# Mutating a nanobody against crystal protein ET79

The target is crystal protein ET79 from Pseudomonas.

Target sequence: MAARSVDVYFENYLNYSLSLKQDSLKLDHGIWDIYPPQKIVQADSGTPGKGHWKTESDGFATGTEGSCTYAFYDAAADQICYVNVHWDDPYAGSNEYDITTDSVNAKVSYSGGDGDNASVTFKIEPR

Starting nanobody, numbered sequentially rather than by an antibody scheme: QVQLVESGGGLVQAGDSLRLSCAASGRTLSNYAMGWFRQALGKEREFVAVISWDSDFSYYTDSVKGRFTISRDNAKNTVYLQMNSLKPEDTAVYYCARSNWKGNKIGLKPKRYEYWGQGTQVTVSS

Predicted complex (target, then binder):
């Protein structure tokens, strides 16, 4: 078991699929255990589309930190929009998480993510 | 201003491949997203694919995902559409278009595109 790890769960409540922006994968610290999926499907009858990935510390006295970006077409705005996800489970200090979107028709949030071997759930929903 | 000329269309059989080209003259495409649209007989012009100015992002309509690939060569001022596993439903006039938004912003509706080519016919027989 790595000294630090983050299981990232993503729940997509939009009626749009999310597509991974491949050149967006960034790992400032640690290694990939499970890569983000290429696609997180749209919601179906209230059940969200789901994604899962995992990173972990690589070596002595280090944590894990990364980011990735998904894109979707916001039909109401006629605009490709982005969802940016960031996770940080440092060797020392508190875990930090961030999620943003440039879609005016969506809202984002996260929950969980405490501890050295953390599980965090990010969500995107209609606003 | 900008003149766009598509080429590479033709008559093919289902399952075949074609590569469309869109060459620009007048001004560079390099700061703009580029799209491919198509119009079947009796139908409205519909979005097919778009590529960002720097080629870092591409987006496709659902019916062509996995079969079509958009690309660009900014040095040659040219955009391409590689069309594989063609189906009769792909029969249409294909248009190349340049976004009216400079930079990173991308829309998929025809109103977001300022310059259009004359089109190239693609016909896929069963």
């Amino acid at each position: 078991m790595a000294a630090r790890s983050v299981d990232v769960y993503f729940e997509n409540y939009l009626n749009y699929s999310l597509s991974l922006k491949q050149d967006s994968l960034k790992l400032d610290h640690g290694i990939w255990d499970i890569y983000p999926p290429q696609k997180i499907v749209q919601a179906d009858s209230g059940t969200p589309g789901k994604g899962h990935w995992k990173t972990e510390s690589d070596g002595f006295a280090t944590g894990t930190e990364g980011s990735c970006t998904y894109a979707f077409y916001d039909a109401a705005a006629d605009q490709i929009c982005y969802v940016n996800v960031h996770w940080d489970d440092p060797y020392a200090g508190s875990n930090e998480y961030d999620i943003t979107t440039d879609s005016v028709n969506a809202k984002v949030s996260y929950s969980g993510g405490d501890g050295d071997n953390a599980s965090v759930t990010f969500k995107i929903e209609p606003r | 201003q900008v003149q766009l000329v598509e080429s590479g269309g033709g008559l093919v059989q289902a399952g075949d491949s074609l590569r469309l080209s869109c060459a620009a003259s007048g001004r560079t495409l390099s700061n703009y997203a580029m799209g491919w649209f198509r119009q079947a007989l009796g139908k409205e012009r519909e979005f097919v694919a778009v590529i960002s100015w720097d080629s870092d992002f591409s987006y496709y309509t659902d019916s062509v995902k996995g079969r079509f690939t958009i690309s660009r060569d900014n040095a040659k001022n040219t955009v391409y559409l590689q069309m594989n596993s063609l189906k009769p439903e792909d029969t249409a006039v294909y248009y190349c278009a340049r976004s009216n938004w400079k930079g990173n912003k991308i829309g998929l509706k025809p109103k977001r595109y300022e310059y259009w080519g004359q089109g190239t016919q693609v016909t896929v027989s069963s």

All structures and binding outcomes here are computed predictions, not assay results.

## Asparagine 104 to glycine

The predicted effect of mutating asparagine 104 to glycine, in the binder's CDR3, is that binding gets stronger. Neither residue keeps a steady contact with the target, and neighboring binder Lys105 stops resting against target Gln79, so the contacts don't explain the gain. Glycine may let the loop adopt a more comfortable backbone shape. This variant becomes the baseline.

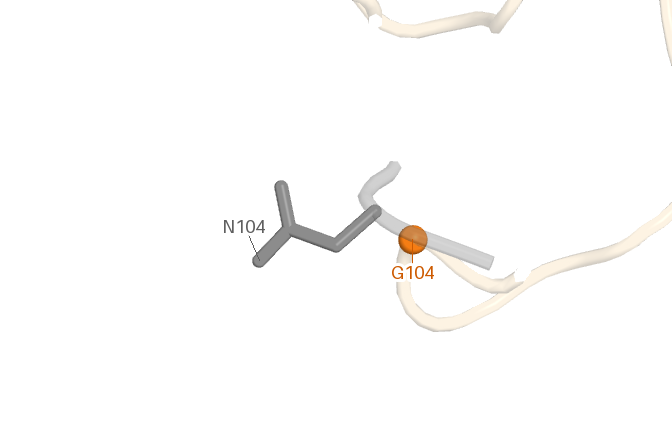
Asparagine 104 to glycine, with the old side chain gray and the new one orange; target residues, blue in close-ups, are too distant to appear here. Dashes in these pictures mark polar contacts in a single prediction; the text goes by what most predictions agree on, which may be fewer bonds.

## Glycine 107 to arginine

With glycine 107 to arginine in CDR3, predicted affinity comes out far behind the baseline. Gly107 only grazes target Asp78, and the variant has no reliable binding pose. A positive charge near an aspartate looks attractive, but this spot may lack room for a side chain or need glycine's backbone freedom. Gly107 stays.

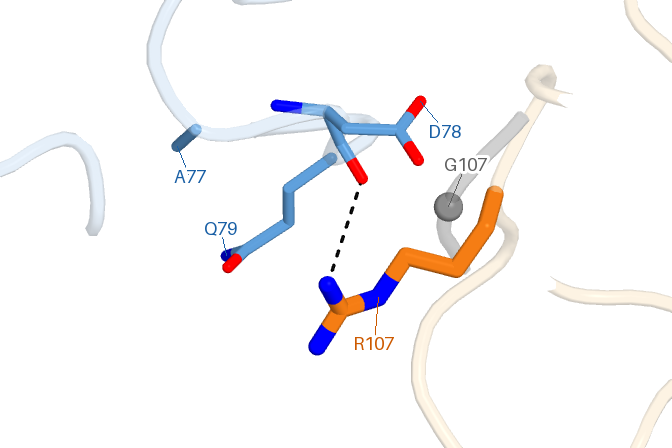
Glycine 107 to arginine, beside target Ala77, Asp78 and Gln79.

## Tyrosine 59 to phenylalanine, leucine 108 to phenylalanine

Computationally, the binder carrying tyrosine 59 to phenylalanine and leucine 108 to phenylalanine binds much less favorably than the baseline. Beforehand, Tyr59 in CDR2 lies against target Tyr73 and Ile80, while Leu108 in CDR3 touches target Tyr73 and hydrogen bonds through its backbone to target Asp78.

The variant cannot be placed with confidence. A rigid ring at 108 may fit poorly, though the missing hydroxyl at 59 could also matter. Neither mutation is kept.

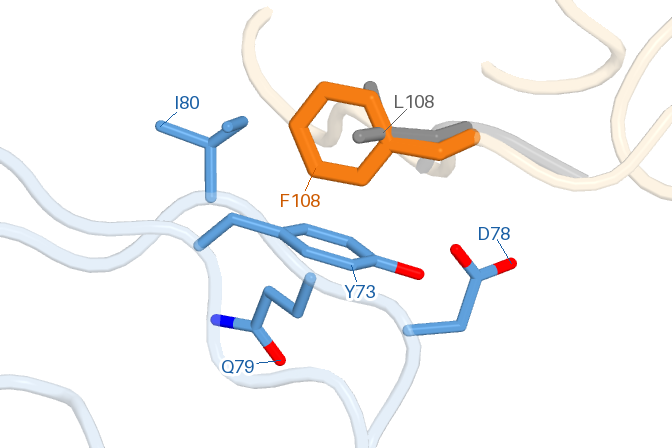
Leucine 108 to phenylalanine, overlaid on the earlier pose near target Tyr73, Asp78 and Ile80.

## Phenylalanine 57 to arginine, isoleucine 106 to valine, leucine 108 to phenylalanine

Combining phenylalanine 57 to arginine, isoleucine 106 to valine and leucine 108 to phenylalanine is expected to make binding far weaker. In the baseline, Phe57 in CDR2 covers target Ala71 and Ile80. Ile106 in CDR3 also leans on Ile80, and their backbones share a hydrogen bond.

No dependable pose emerges. Putting a charge on a nonpolar patch and trimming a hydrophobic side chain could both hurt, and Phe108 is again a suspect. The baseline stands.

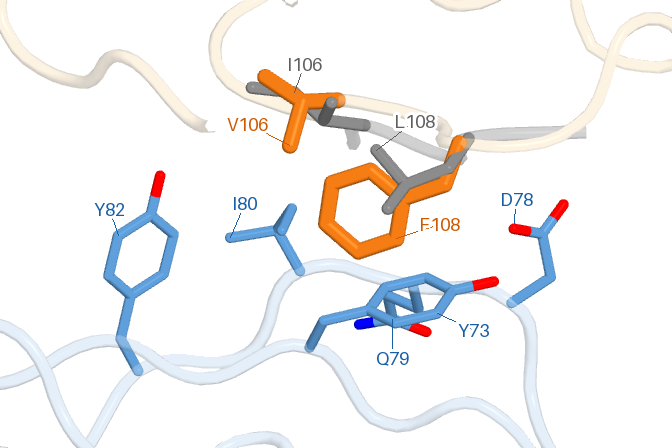
Leucine 108 to phenylalanine and isoleucine 106 to valine, overlaid on the earlier pose near target Tyr73, Ile80 and Tyr82.

## Serine 55 to aspartate, isoleucine 106 to tyrosine

The modelled affinity of the variant with serine 55 to aspartate and isoleucine 106 to tyrosine comes out ahead of the baseline. Tyr106 preserves the backbone hydrogen bond and packing with target Ile80, and its longer side chain reaches target Tyr82 for extra packing and a hydrogen bond.

In CDR2, Ser55 brushes target Gln22, whereas Asp55 has no lasting contact. Nearby, binder Asp54 gains a salt bridge with target Lys21, and binder Phe57 reaches target Ser19. Either mutation could be responsible, and both enter the baseline.

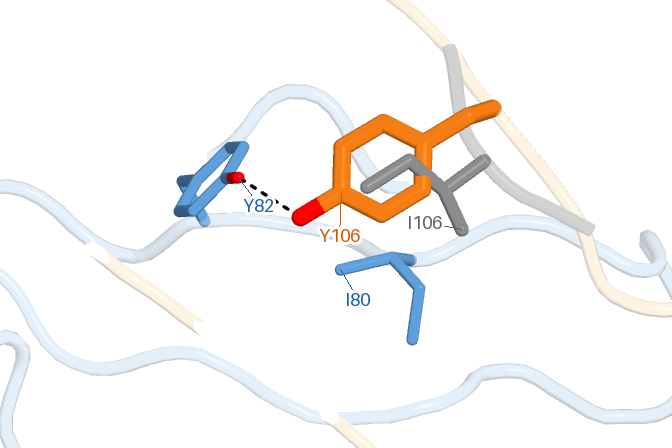
Isoleucine 106 to tyrosine, with target Ile80 and Tyr82.

## Serine 52 to asparagine, tyrosine 59 to tryptophan, tyrosine 106 to isoleucine

With serine 52 to asparagine, tyrosine 59 to tryptophan and tyrosine 106 to isoleucine, computed binding compares favorably with the baseline. Where Tyr59 meets target Tyr73 and Ile80, the broader ring system of Trp59 also covers Ser19, Ala71 and Phe72. In CDR2, Ser52 skims target Tyr82, while Asn52 has no steady partner.

Restoring Ile106 keeps the hold on target Ile80 but gives up Tyr82, which binder Phe57 now touches. Binder Arg112 gains a hydrogen bond to the backbone of target Asp78, while binder Asp54 and Asp56 lose their salt bridges to target Lys21. Tryptophan's wider coverage plausibly outweighs the losses, although its effect isn't isolated. All three mutations carry forward.

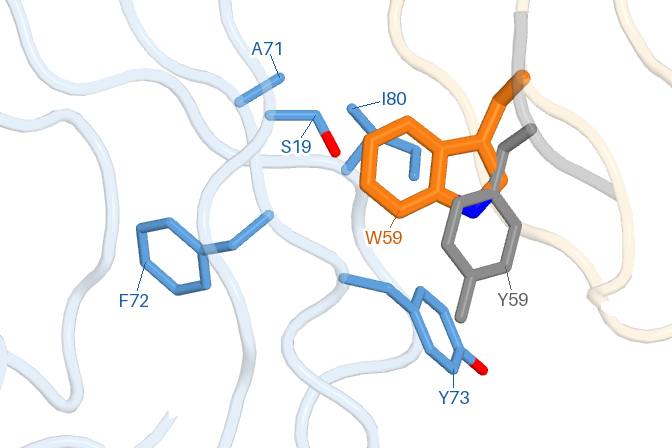
Tyrosine 59 to tryptophan, with target Ser19, Ala71, Phe72, Tyr73 and Ile80.

## Isoleucine 106 to leucine, arginine 112 to lysine

Isoleucine 106 to leucine plus arginine 112 to lysine is predicted to make binding much weaker. Leu106 retains the contacts with target Ile80. Arg112, in CDR3, forms a salt bridge with target Asp78 and hydrogen bonds to the backbones of Ala77 and Asp78. Lysine keeps the Asp78 interactions but misses Ala77, and binder Trp101 loses touch with target Gln79.

These are small changes for so large a drop. Arginine's forked tip or isoleucine's precise shape may matter, and both residues stay.

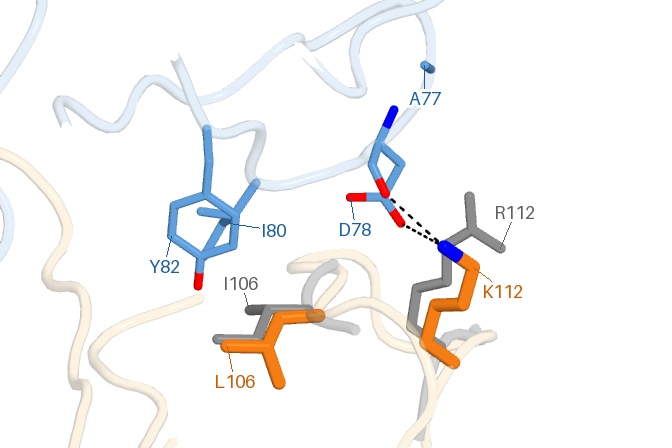
Isoleucine 106 to leucine and arginine 112 to lysine, with target Ala77, Asp78, Ile80 and Tyr82.

## Serine 58 to alanine, tryptophan 59 to tyrosine, arginine 112 to aspartate

For serine 58 to alanine, tryptophan 59 to tyrosine and arginine 112 to aspartate, predicted affinity falls far behind the baseline, and the pose is uncertain. Ser58 in CDR2 has no steady contact to lose. The likelier costs are shrinking the broad Trp59 footprint and replacing the Arg112 salt bridge with a charge that would repel target Asp78. The variant is dropped.

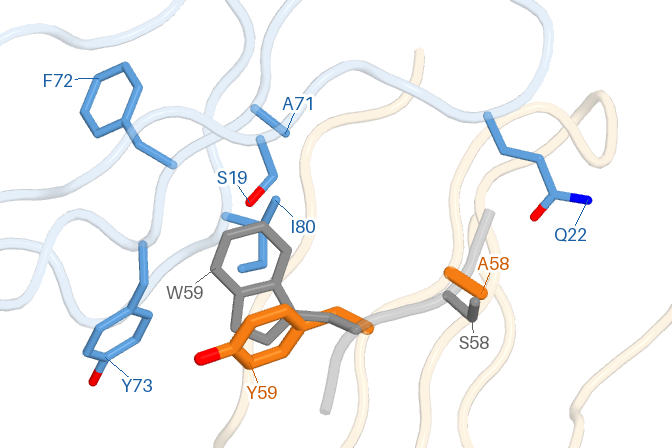
Tryptophan 59 to tyrosine and serine 58 to alanine, near target Ser19, Gln22, Ala71, Tyr73 and Ile80.

## Isoleucine 106 to valine, leucine 108 to tyrosine

Computationally, the binder with isoleucine 106 to valine and leucine 108 to tyrosine binds far less well than the baseline. Both original side chains sit against target Ile80, and Leu108 also meets target Tyr73. Without a trustworthy new pose, the explanation is tentative: valine may leave a gap, or tyrosine may crowd a space suited to leucine. Neither is adopted.

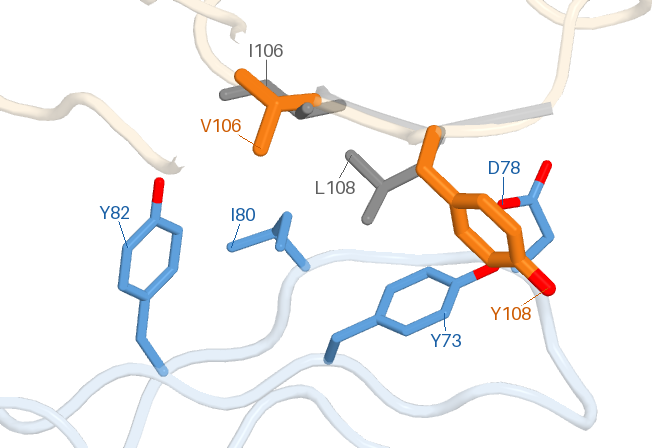
Leucine 108 to tyrosine and isoleucine 106 to valine, overlaid on the earlier pose with target Tyr73, Asp78, Ile80 and Tyr82.

## Isoleucine 106 to threonine

Isoleucine 106 to threonine is expected to weaken binding greatly. The backbone hydrogen bond with target Ile80 survives, but the packing against it disappears. Threonine is branched like isoleucine yet smaller and polar, which suggests that nonpolar contact matters here. A new hydrogen bond between binder Asn52 and target Tyr82 doesn't compensate, so Ile106 remains.

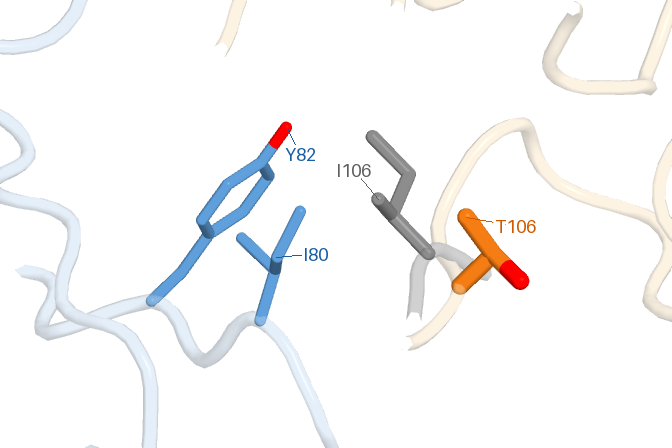
Isoleucine 106 to threonine, with target Ile80 and Tyr82.

## Aspartate 55 to phenylalanine, tryptophan 59 to arginine, glycine 107 to glutamate

With aspartate 55 to phenylalanine, tryptophan 59 to arginine and glycine 107 to glutamate, modelled affinity trails the baseline by a wide margin, and no convincing pose forms. In the current baseline, Asp55 has a salt bridge with target Lys21, which phenylalanine cannot make. Arg59 would bring charge onto the largely nonpolar surface under Trp59, and Glu107 would put an acid beside target Asp78. Any of these could contribute, and none is kept.

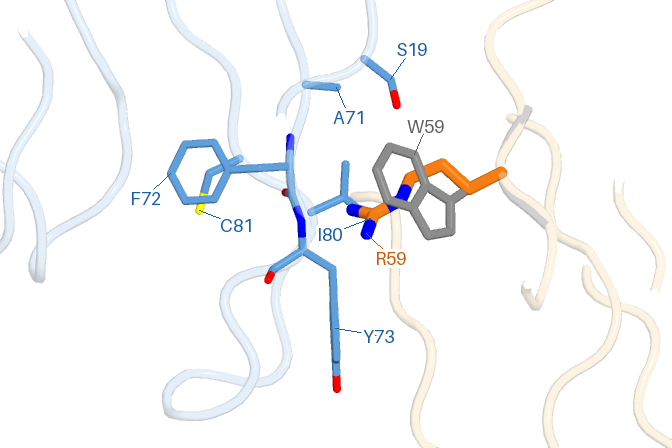
Tryptophan 59 to arginine, overlaid on the earlier pose near target Ser19, Ala71, Phe72, Tyr73 and Ile80.

## Isoleucine 106 to proline, arginine 112 to lysine

Computed binding for isoleucine 106 to proline with arginine 112 to lysine compares very unfavorably with the baseline. Pro106 retains the contacts with target Ile80, and Lys112 those with target Ala77 and Asp78. Binder Asn52 and Asp55 even gain hydrogen bonds to target Tyr82, although binder Trp101 parts from target Gln79.

The contacts don't readily account for the drop. Proline may strain the loop, or lysine may be a poor substitute for arginine. The baseline is unchanged.

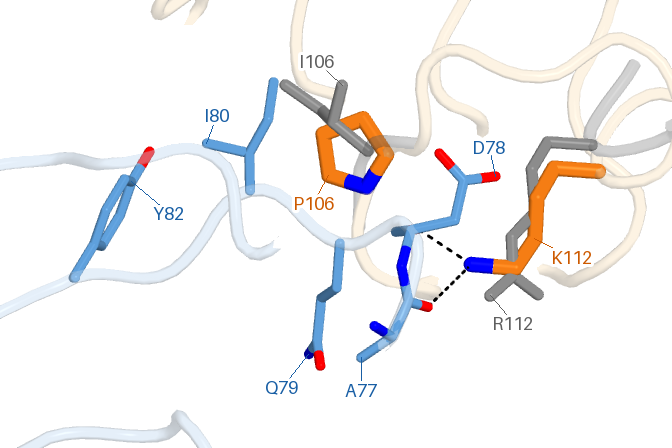
Arginine 112 to lysine and isoleucine 106 to proline, near target Ala77, Asp78, Ile80 and Tyr82.

## Phenylalanine 57 to tryptophan

The predicted effect of phenylalanine 57 to tryptophan is that binding gets far weaker. Phe57 nestles against target Lys21, Ala71, Ile80 and Tyr82, and tryptophan keeps all but Ala71. Meanwhile, binder Lys105 replaces Trp101 against target Gln79. The larger ring may be unable to settle as closely into this site, so Phe57 stays.

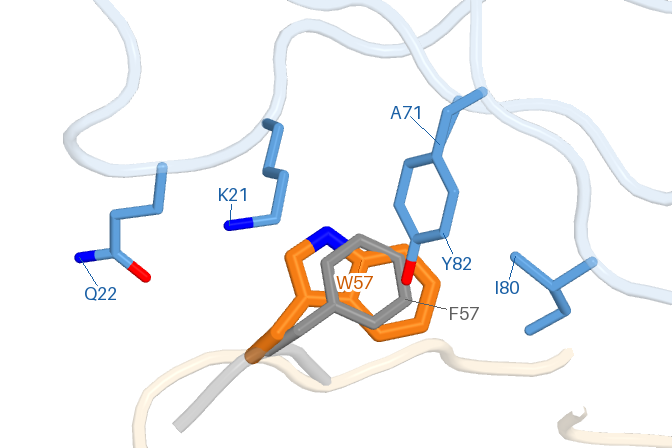
Phenylalanine 57 to tryptophan, with target Lys21, Gln22, Ala71, Ile80 and Tyr82.

## Phenylalanine 57 to tyrosine, glycine 107 to asparagine, arginine 112 to glycine

Predicted affinity with phenylalanine 57 to tyrosine, glycine 107 to asparagine and arginine 112 to glycine comes out far behind the baseline, with no well-defined pose. Gly112 removes the side chain that grips target Ala77 and Asp78, Asn107 adds bulk near Asp78, and Tyr57 brings a hydroxyl toward the patch around target Ala71 and Ile80. Their effects can't be separated, and all are discarded.

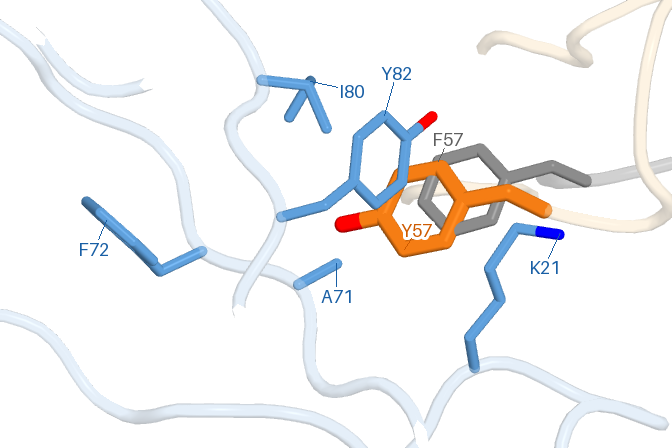
Phenylalanine 57 to tyrosine, overlaid on the earlier pose near target Lys21, Ala71, Ile80 and Tyr82.

## Glycine 107 to histidine

Computationally, the binder carrying glycine 107 to histidine binds much less favorably than the baseline. Histidine turns a glancing contact with target Asp78 into a hydrogen bond to its backbone. However, binder Arg112 loses its own bond to that backbone, and binder Trp101 leaves target Gln79. A side chain at 107 seems to disturb CDR3, and a new salt bridge from binder Asp56 to target Lys21 isn't enough to offset that. Gly107 is retained.

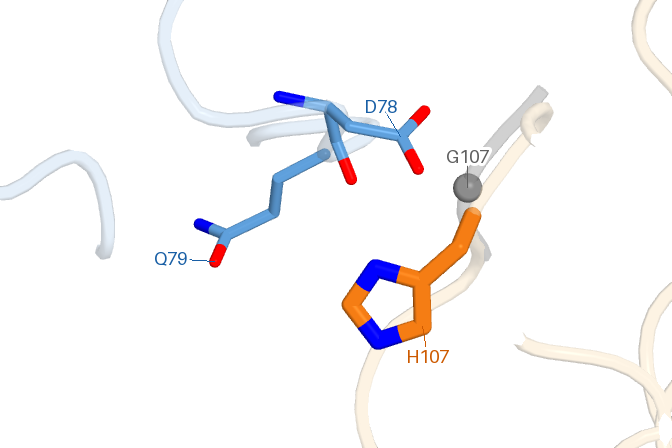
Glycine 107 to histidine, with target Asp78 and Gln79.

## The final design and what ET79 wants from a binder

The best design carries serine 52 to asparagine, serine 55 to aspartate, tyrosine 59 to tryptophan and asparagine 104 to glycine. It is predicted to bind far better than the starting nanobody, with a confidently modelled interface.

Final sequence: QVQLVESGGGLVQAGDSLRLSCAASGRTLSNYAMGWFRQALGKEREFVAVINWDDDFSWYTDSVKGRFTISRDNAKNTVYLQMNSLKPEDTAVYYCARSNWKGGKIGLKPKRYEYWGQGTQVTVSS

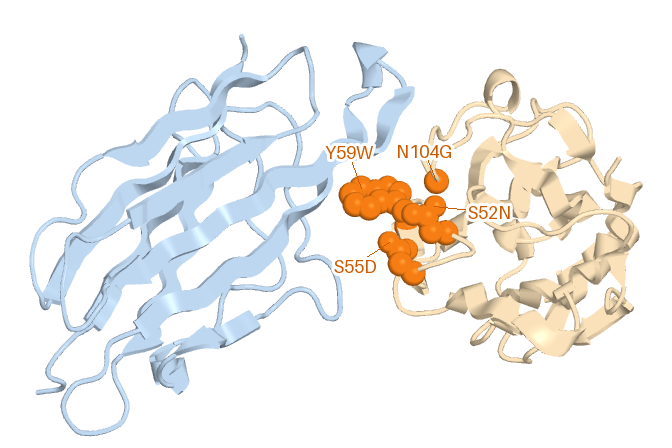
The final complex, with the target pale blue, the binder pale orange and side chains that differ from the start as orange spheres.

The predictions favor close hydrophobic coverage of the target strands bearing Ala71, Tyr73 and Ile80. The binder supplies this with phenylalanine at 57, tryptophan at 59, isoleucine at 106 and leucine at 108, while its Trp101 rests on target Gln79. Position 106 appears to need both backbone pairing and side-chain packing with target Ile80, which tyrosine can also provide.

Around that patch, the predictions favor complementary polar groups. Binder Arg112 and the backbones of Leu108 and Lys109 hold target Asp78, and binder Asp55 pairs with target Lys21. Glycine is preferred at binder positions 104 and 107 despite making little or no contact.

The clearest things to avoid, each seen in a single mutation, are a bulky side chain at 107, threonine at 106 and tryptophan at 57. Aromatics at 108, arginine at 57 or 59, valine, leucine or proline at 106, and replacements for Arg112 also look unfavorable, though that evidence comes only from combined mutations.